# Nanobody variants against YffB

The target was protein YffB from Pseudomonadota.

Target sequence: MSVTLYGIKNCSTMKKAFDWCEERGIEYAFHDYQKLGVPRERLVLWCQAVGWKTLVNTKGTTYRKLSPEQQEITTQSKAVALMLEYPSLIKRPVVEAEGQLLVGFDPALFASFVK

Starting nanobody, numbered sequentially along the chain: EVQLVESGGGLVQAGGSLRLSCVASGITIEDHMMAWYRQPPGNERDWVATIYEDLTMYADSVKGRFTVSRDNAKNTLYLQMNSLEPEDTATYYCWDYLYDIWGQGTLVTVSS

The predicted pose of the binder on its target:
């Protein structure tokens, strides 16, 4: 099974996801946005699969610091542009496994995802 | 000239199968992010499936029934559609992300 976690390394939610996998001997790759950048094509694909509203973190400080114009996100194109510019706007982790996608860390969903 | 041309559509009975083709000319589609969309009569264009590098993803409505694939030697994208249902009736479009181009579509009609 090939599992890839996408996110920012120094994040408590990411640490929970890493620990969960390691405790269970699940092999995974980590795509660190800070080292490798946000992969544009995959970001578009993720928006196709789960919708941009599911991906955008509107509850964090990065979103709150955006201008009122930037905060008004009404299209996928604008959401993608913002998430490319501010990777912390992307909910963490994004998890790819076996052609399926999970957004966020939920141990129950992870357990069913990596069967 | 850069073109995508879909083919393989037609009339099929529910439970049947079709394979759609999207032939690219004027560009090489190897490693491009490419997708299939469909537009049911009187409705908006809906995402169906995407292929990019080693990743394929599908809309929930087609998971387990449709398979997207690519033949680089033929510069062709495929959509294998199995267990077709009347709600799969639509014009199917091929899309290349890099060039933001669409084919003209191929009609699939699924009869009960």

All structures and effects on binding described here came from computational prediction, and none was measured in a laboratory.

## 1. Met57→Leu

Met57, in the binder's CDR2, lay against target residues Leu45, Gln100 and Leu101. With leucine in its place, predicted binding was greatly reduced, and the starting design remained the parent. The complex could not be modelled reliably. Both side chains are hydrophobic, so the difficulty may have been shape: leucine forks where methionine continues as a flexible chain.

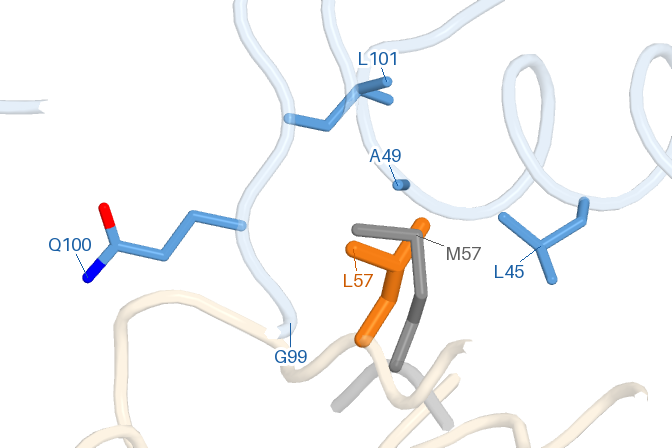
Met57→Leu near target Leu45, Gln100 and Leu101, with the old side chain in gray, the new one in orange and target residues in blue. Here and below, any dashes link polar atoms that lie close in one sampled model; the discussion ignores those that don't recur across predictions.

## 2. Asp54→Gly

Binder Asp54, also in CDR2, formed a salt bridge with target Arg42. Substituting glycine left predicted binding essentially unchanged, and the parent was retained. Gly54 made no consistent contact, while binder Met57 gained one with target Gly99. The salt bridge appeared dispensable, perhaps because neighboring binder Glu53 also paired with Arg42.

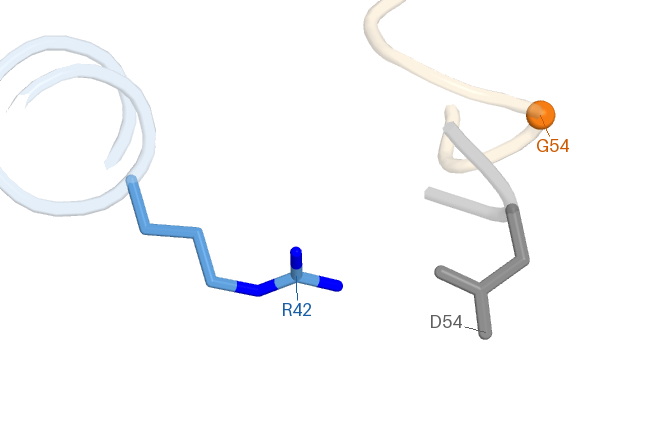
Asp54→Gly beside target Arg42.

## 3. Tyr97→Arg

In the binder's CDR3, Tyr97 rested on target Arg40, Glu41 and Val44. The arginine variant underperformed badly in silico and was discarded. No dependable binding geometry emerged. Although arginine could in principle pair with Glu41, the mutation removed a flat ring suited to covering Val44 and may have brought a positive charge too near Arg40.

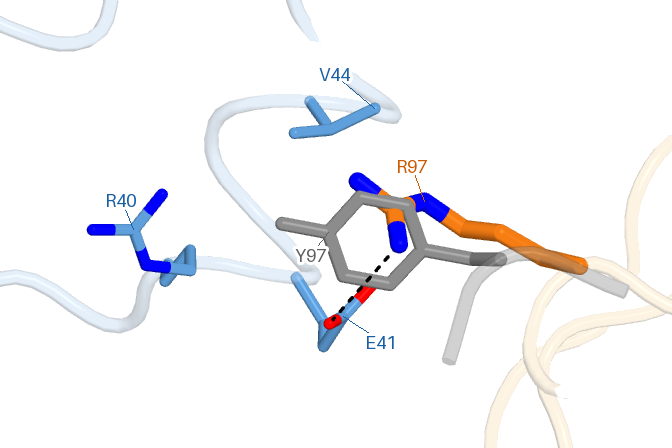
Tyr97→Arg with target Arg40, Glu41 and Val44.

## 4. Met57→Val

Valine replaced binder Met57, which contacted target Leu45, Gln100 and Leu101. The modelled interface improved, and this variant became the parent.

Val57 kept the Leu45 contact and exchanged the strand residues Gln100 and Leu101 for Ala49 on the target helix. Elsewhere, binder Leu55 reached target Gly99, and binder Trp47 lost its hydrogen bond to target Gln48. Given the result with leucine, hydrophobicity alone could not explain the gain. Shorter and branched closer to the backbone, valine probably fitted more snugly against the helix.

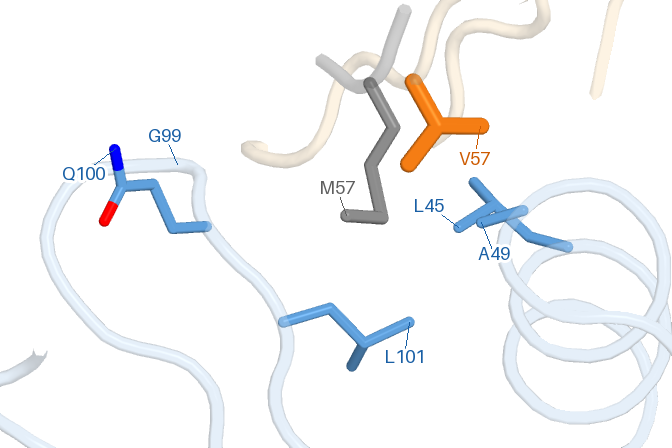
Met57→Val among target Leu45, Ala49, Gln100 and Leu101.

## 5. Tyr97→Arg with Val57 present

Binder Tyr97, which touched target Glu41 and Val44 in the new parent, was again changed to arginine. Predicted binding was far weaker, so tyrosine stayed. As before, the binder had no trustworthy placement, which suggested that the ring mattered whether position 57 held methionine or valine.

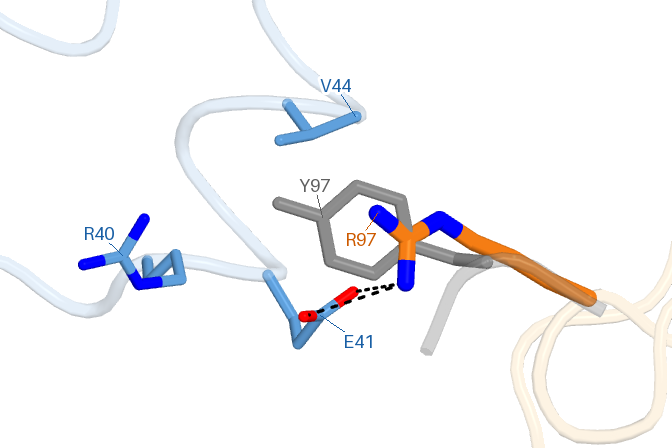
Tyr97→Arg near target Arg40, Glu41 and Val44.

## 6. Leu55→Asn

Leu55, in the binder's CDR2, sat against target Leu45 and Gly99. Changing it to asparagine was predicted to weaken binding severely, and the mutation was dropped. The model did not settle on a reliable complex. Asparagine resembles leucine in outline but is polar, and its amide would probably give up hydrogen bonds to water with little compensation beside Leu45.

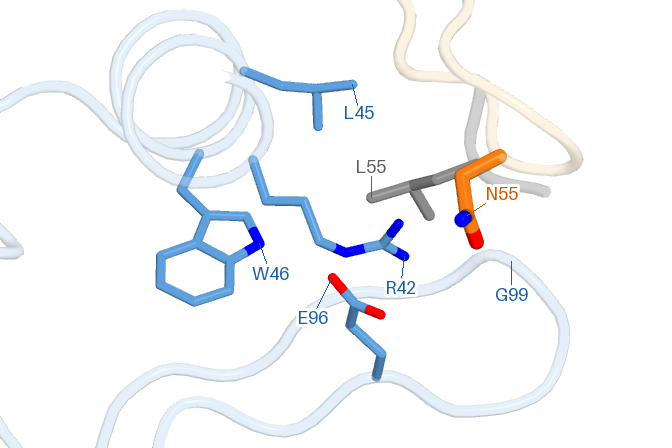
Leu55→Asn, overlaid on the parent's pose, with target Arg42, Leu45 and Gly99.

## 7. Met33→Leu

The binder's CDR1 met target Glu41 and Val44 through Met33. With leucine at this position, predicted binding was stronger, and the mutation was carried forward alongside Val57. Leu33 preserved those contacts and added target Leu45. Its branched end likely covered the nonpolar patch formed by Val44 and Leu45 more fully, with less flexibility to lose on binding.

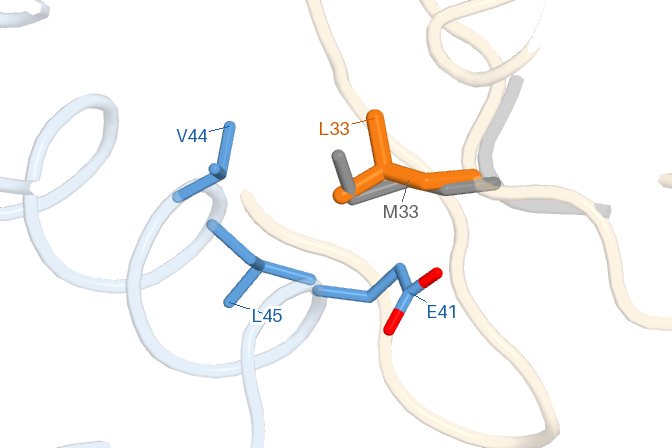
Met33→Leu with target Glu41, Val44 and Leu45.

## 8. Leu55→His

Binder Leu55, now in contact with target Leu45, Glu96 and Gly99, was mutated to histidine. The modelled interface deteriorated sharply, and the parent stood. The variant's position on the target was uncertain. A rigid, polar ring probably suited the surface of Leu45 poorly, even with Glu96 nearby as a possible hydrogen-bond partner.

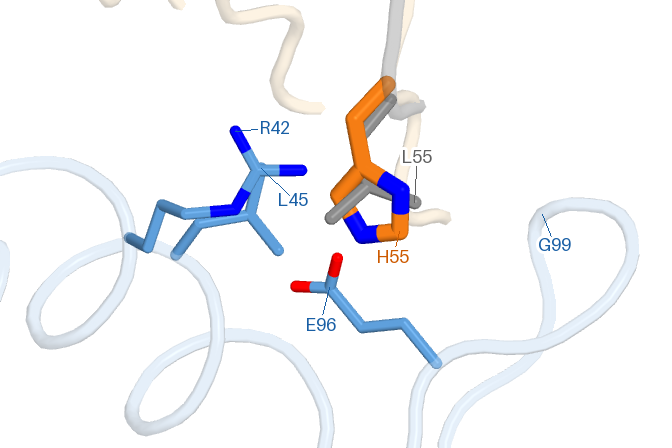
Leu55→His, superimposed on the parent's pose, with target Leu45, Glu96 and Gly99.

## 9. Asp54→Asn

In this parent, binder Asp54 only grazed target Arg42. Its neutral counterpart, asparagine, made no appreciable difference to predicted binding and was not adopted. Asn54 had the same marginal contact, supporting the view that the charge here contributed little.

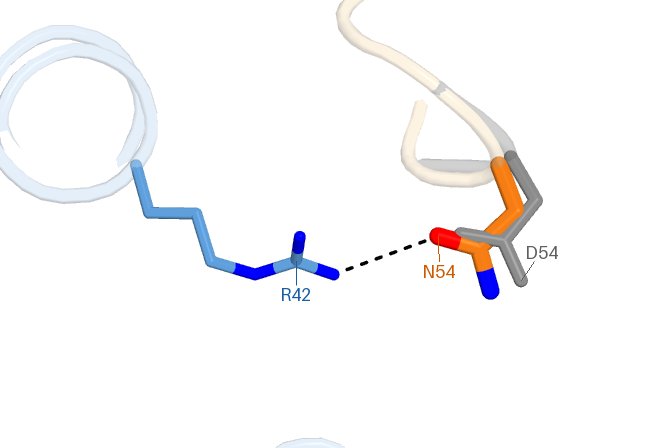
Asp54→Asn next to target Arg42.

## 10. Thr56→Ser

Thr56, in the binder's CDR2, made only glancing contact with target Gly99. The serine variant performed about as well as the parent in silico, and threonine was kept. Ser56 was equally peripheral, so the missing methyl group had probably played little part in the interface.

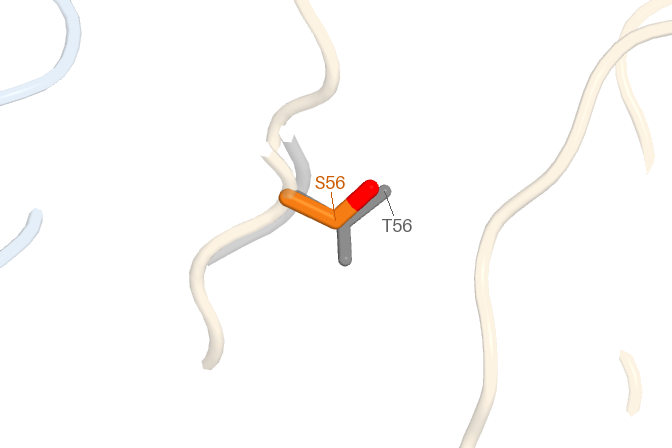
Thr56→Ser, with no target residue close enough to be drawn.

## 11. Tyr52→Arg

Binder Tyr52, in CDR2, lay along target Glu41 and Arg42. Arginine reduced predicted binding drastically and was rejected. No credible arrangement of the complex was obtained. The ring had presumably offered a broad surface for the aliphatic stems of these charged residues, whereas arginine risked repulsion from Arg42 despite any attraction to Glu41.

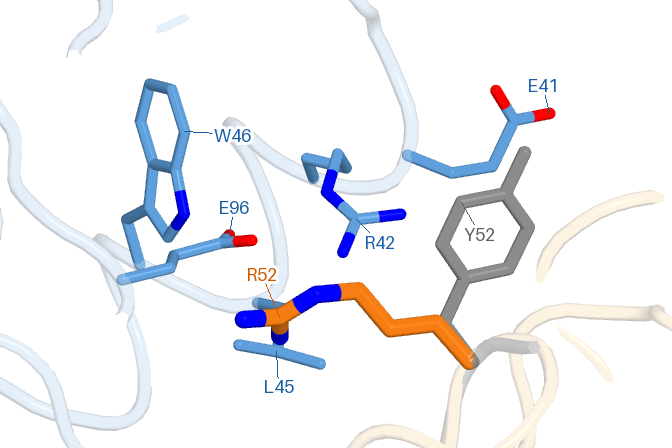
Tyr52→Arg, placed on the parent's pose, with target Glu41 and Arg42.

## 12. Leu33→Tyr

Tyrosine was substituted for binder Leu33, which nestled against target Glu41, Val44 and Leu45. Predicted binding became much weaker, so leucine remained. The binder could not be positioned with confidence. A site that accepted methionine and favored leucine may have lacked room for a large, inflexible ring.

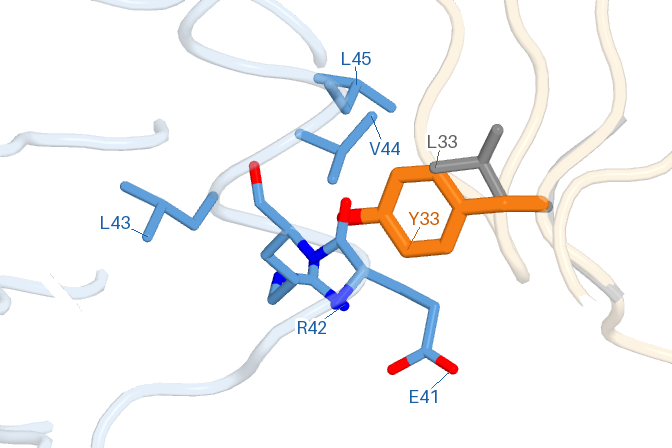
Leu33→Tyr, laid over the parent's pose, with target Glu41, Val44 and Leu45.

## 13. Thr50→Leu

Thr50, in the binder's CDR2, touched target Leu45 and Gln48 and hydrogen-bonded to the latter. The leucine variant underperformed in silico and was set aside.

Leu50 contacted target Leu45, Gln48 and Ala49 but could not form the side-chain hydrogen bond. Binder Trp47 gained a hydrogen bond to the Gln48 backbone, while binder Val57 lost target Ala49 and binder Tyr97 lost target Arg40. The added bulk may have displaced neighboring contacts, compounding the loss of the hydroxyl.

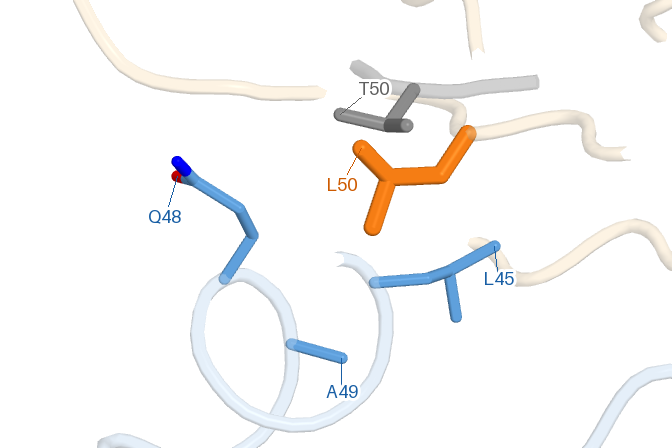
Thr50→Leu with target Leu45, Gln48 and Ala49.

## 14. Asp54→Glu

Binder Asp54, at the fringe of target Arg42, was lengthened to glutamate. Predicted binding was effectively unchanged, and the parent was kept. Glu54 did form a salt bridge with Arg42, but, as with glycine and asparagine, the state of this pairing mattered little. Competition from water may have limited its value.

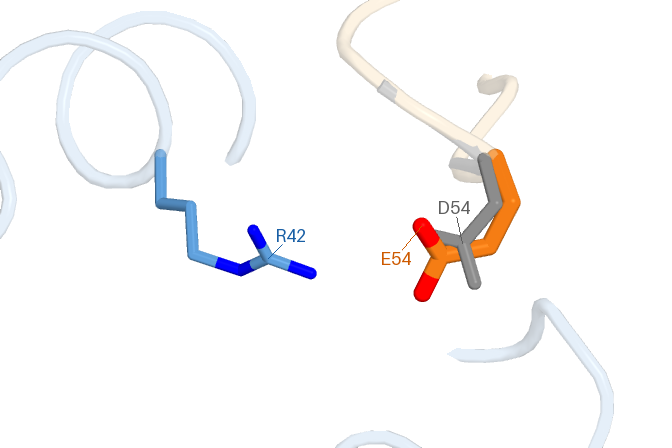
Asp54→Glu alongside target Arg42.

## 15. Leu55→Met

Methionine replaced binder Leu55, which lay against target Leu45, Glu96 and Gly99. The mutation was predicted to strengthen binding and joined Leu33 and Val57 in the parent. Met55 touched the same target residues, so the contacts alone did not explain the gain. Unlike asparagine and histidine, methionine kept the position nonpolar, and its longer, pliable chain may have conformed to the surface better than leucine.

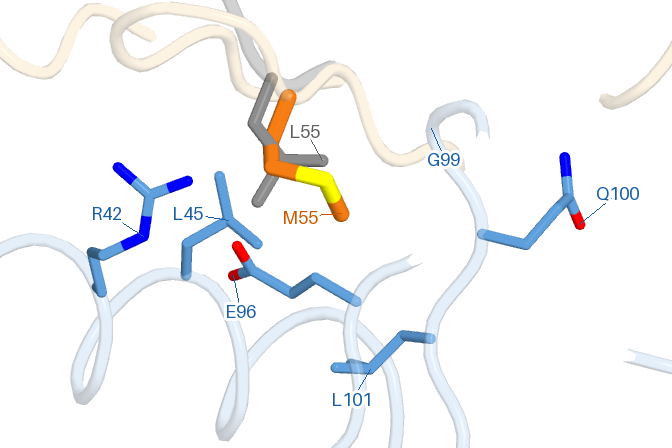
Leu55→Met among target Leu45, Glu96 and Gly99.

## 16. Thr50→Tyr

Binder Thr50, which contacted target Leu45 and hydrogen-bonded to target Gln48, was changed to tyrosine. The modelled interface deteriorated, and threonine was retained. Tyr50 lay against both residues and still hydrogen-bonded to Gln48, but the binder's framework residue Tyr37 lost its own bond to Gln48. As with leucine, a larger side chain seemed to disturb its neighbors, and a hydroxyl was not enough to compensate.

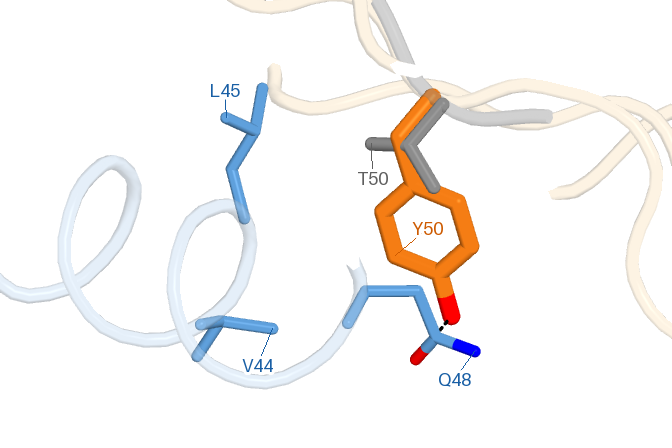
Thr50→Tyr with target Val44, Leu45 and Gln48.

## Final design and preferences of the target

The best design was variant 15, combining Met33→Leu, Leu55→Met and Met57→Val. Its predicted binding was far stronger than that of the starting nanobody, and its interface was modelled with confidence.

Final sequence: EVQLVESGGGLVQAGGSLRLSCVASGITIEDHLMAWYRQPPGNERDWVATIYEDMTVYADSVKGRFTVSRDNAKNTLYLQMNSLEPEDTATYYCWDYLYDIWGQGTLVTVSS

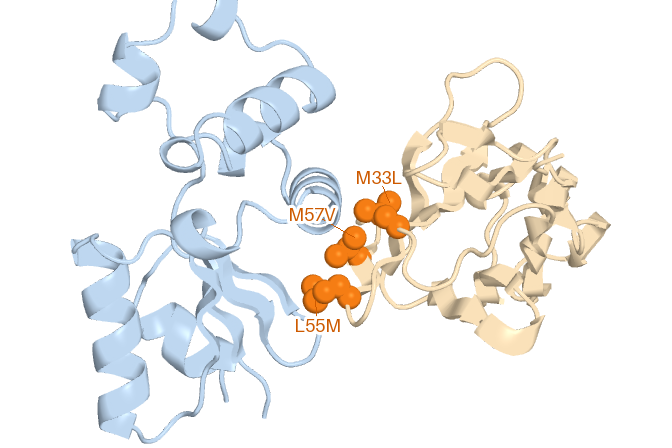
The final complex, with the target in pale blue, the binder in pale orange and the side chains that differ from the start as orange spheres.

The predictions favored nonpolar side chains of closely matched shape around Leu45 on the target helix. In the binder, these were leucine at 33, also covering target Glu41 and Val44; methionine at 55, extending to target Glu96 and Gly99; and compact valine at 57, beside target Ala49. Binder Tyr52 and Tyr97 supplied rings against the stretch from target Arg40 to Val44, although only arginine was tried as an alternative. At binder position 50, the small, hydrogen-bonding threonine was preferred next to target Gln48.

Binder Tyr37 and Trp47 also contacted Gln48, and binder Glu53 paired with target Arg42, but these positions were not varied. Binder positions 54 and 56 tolerated the substitutions tried. In the final model, Asp54 formed a salt bridge with Arg42 while lying near the like charge of target Glu96, which may have offset some of the benefit.

The predictions argued against binder designs with arginine at 52 or 97, polar residues at 55, tyrosine at 33, leucine at 57, or bulky side chains at 50.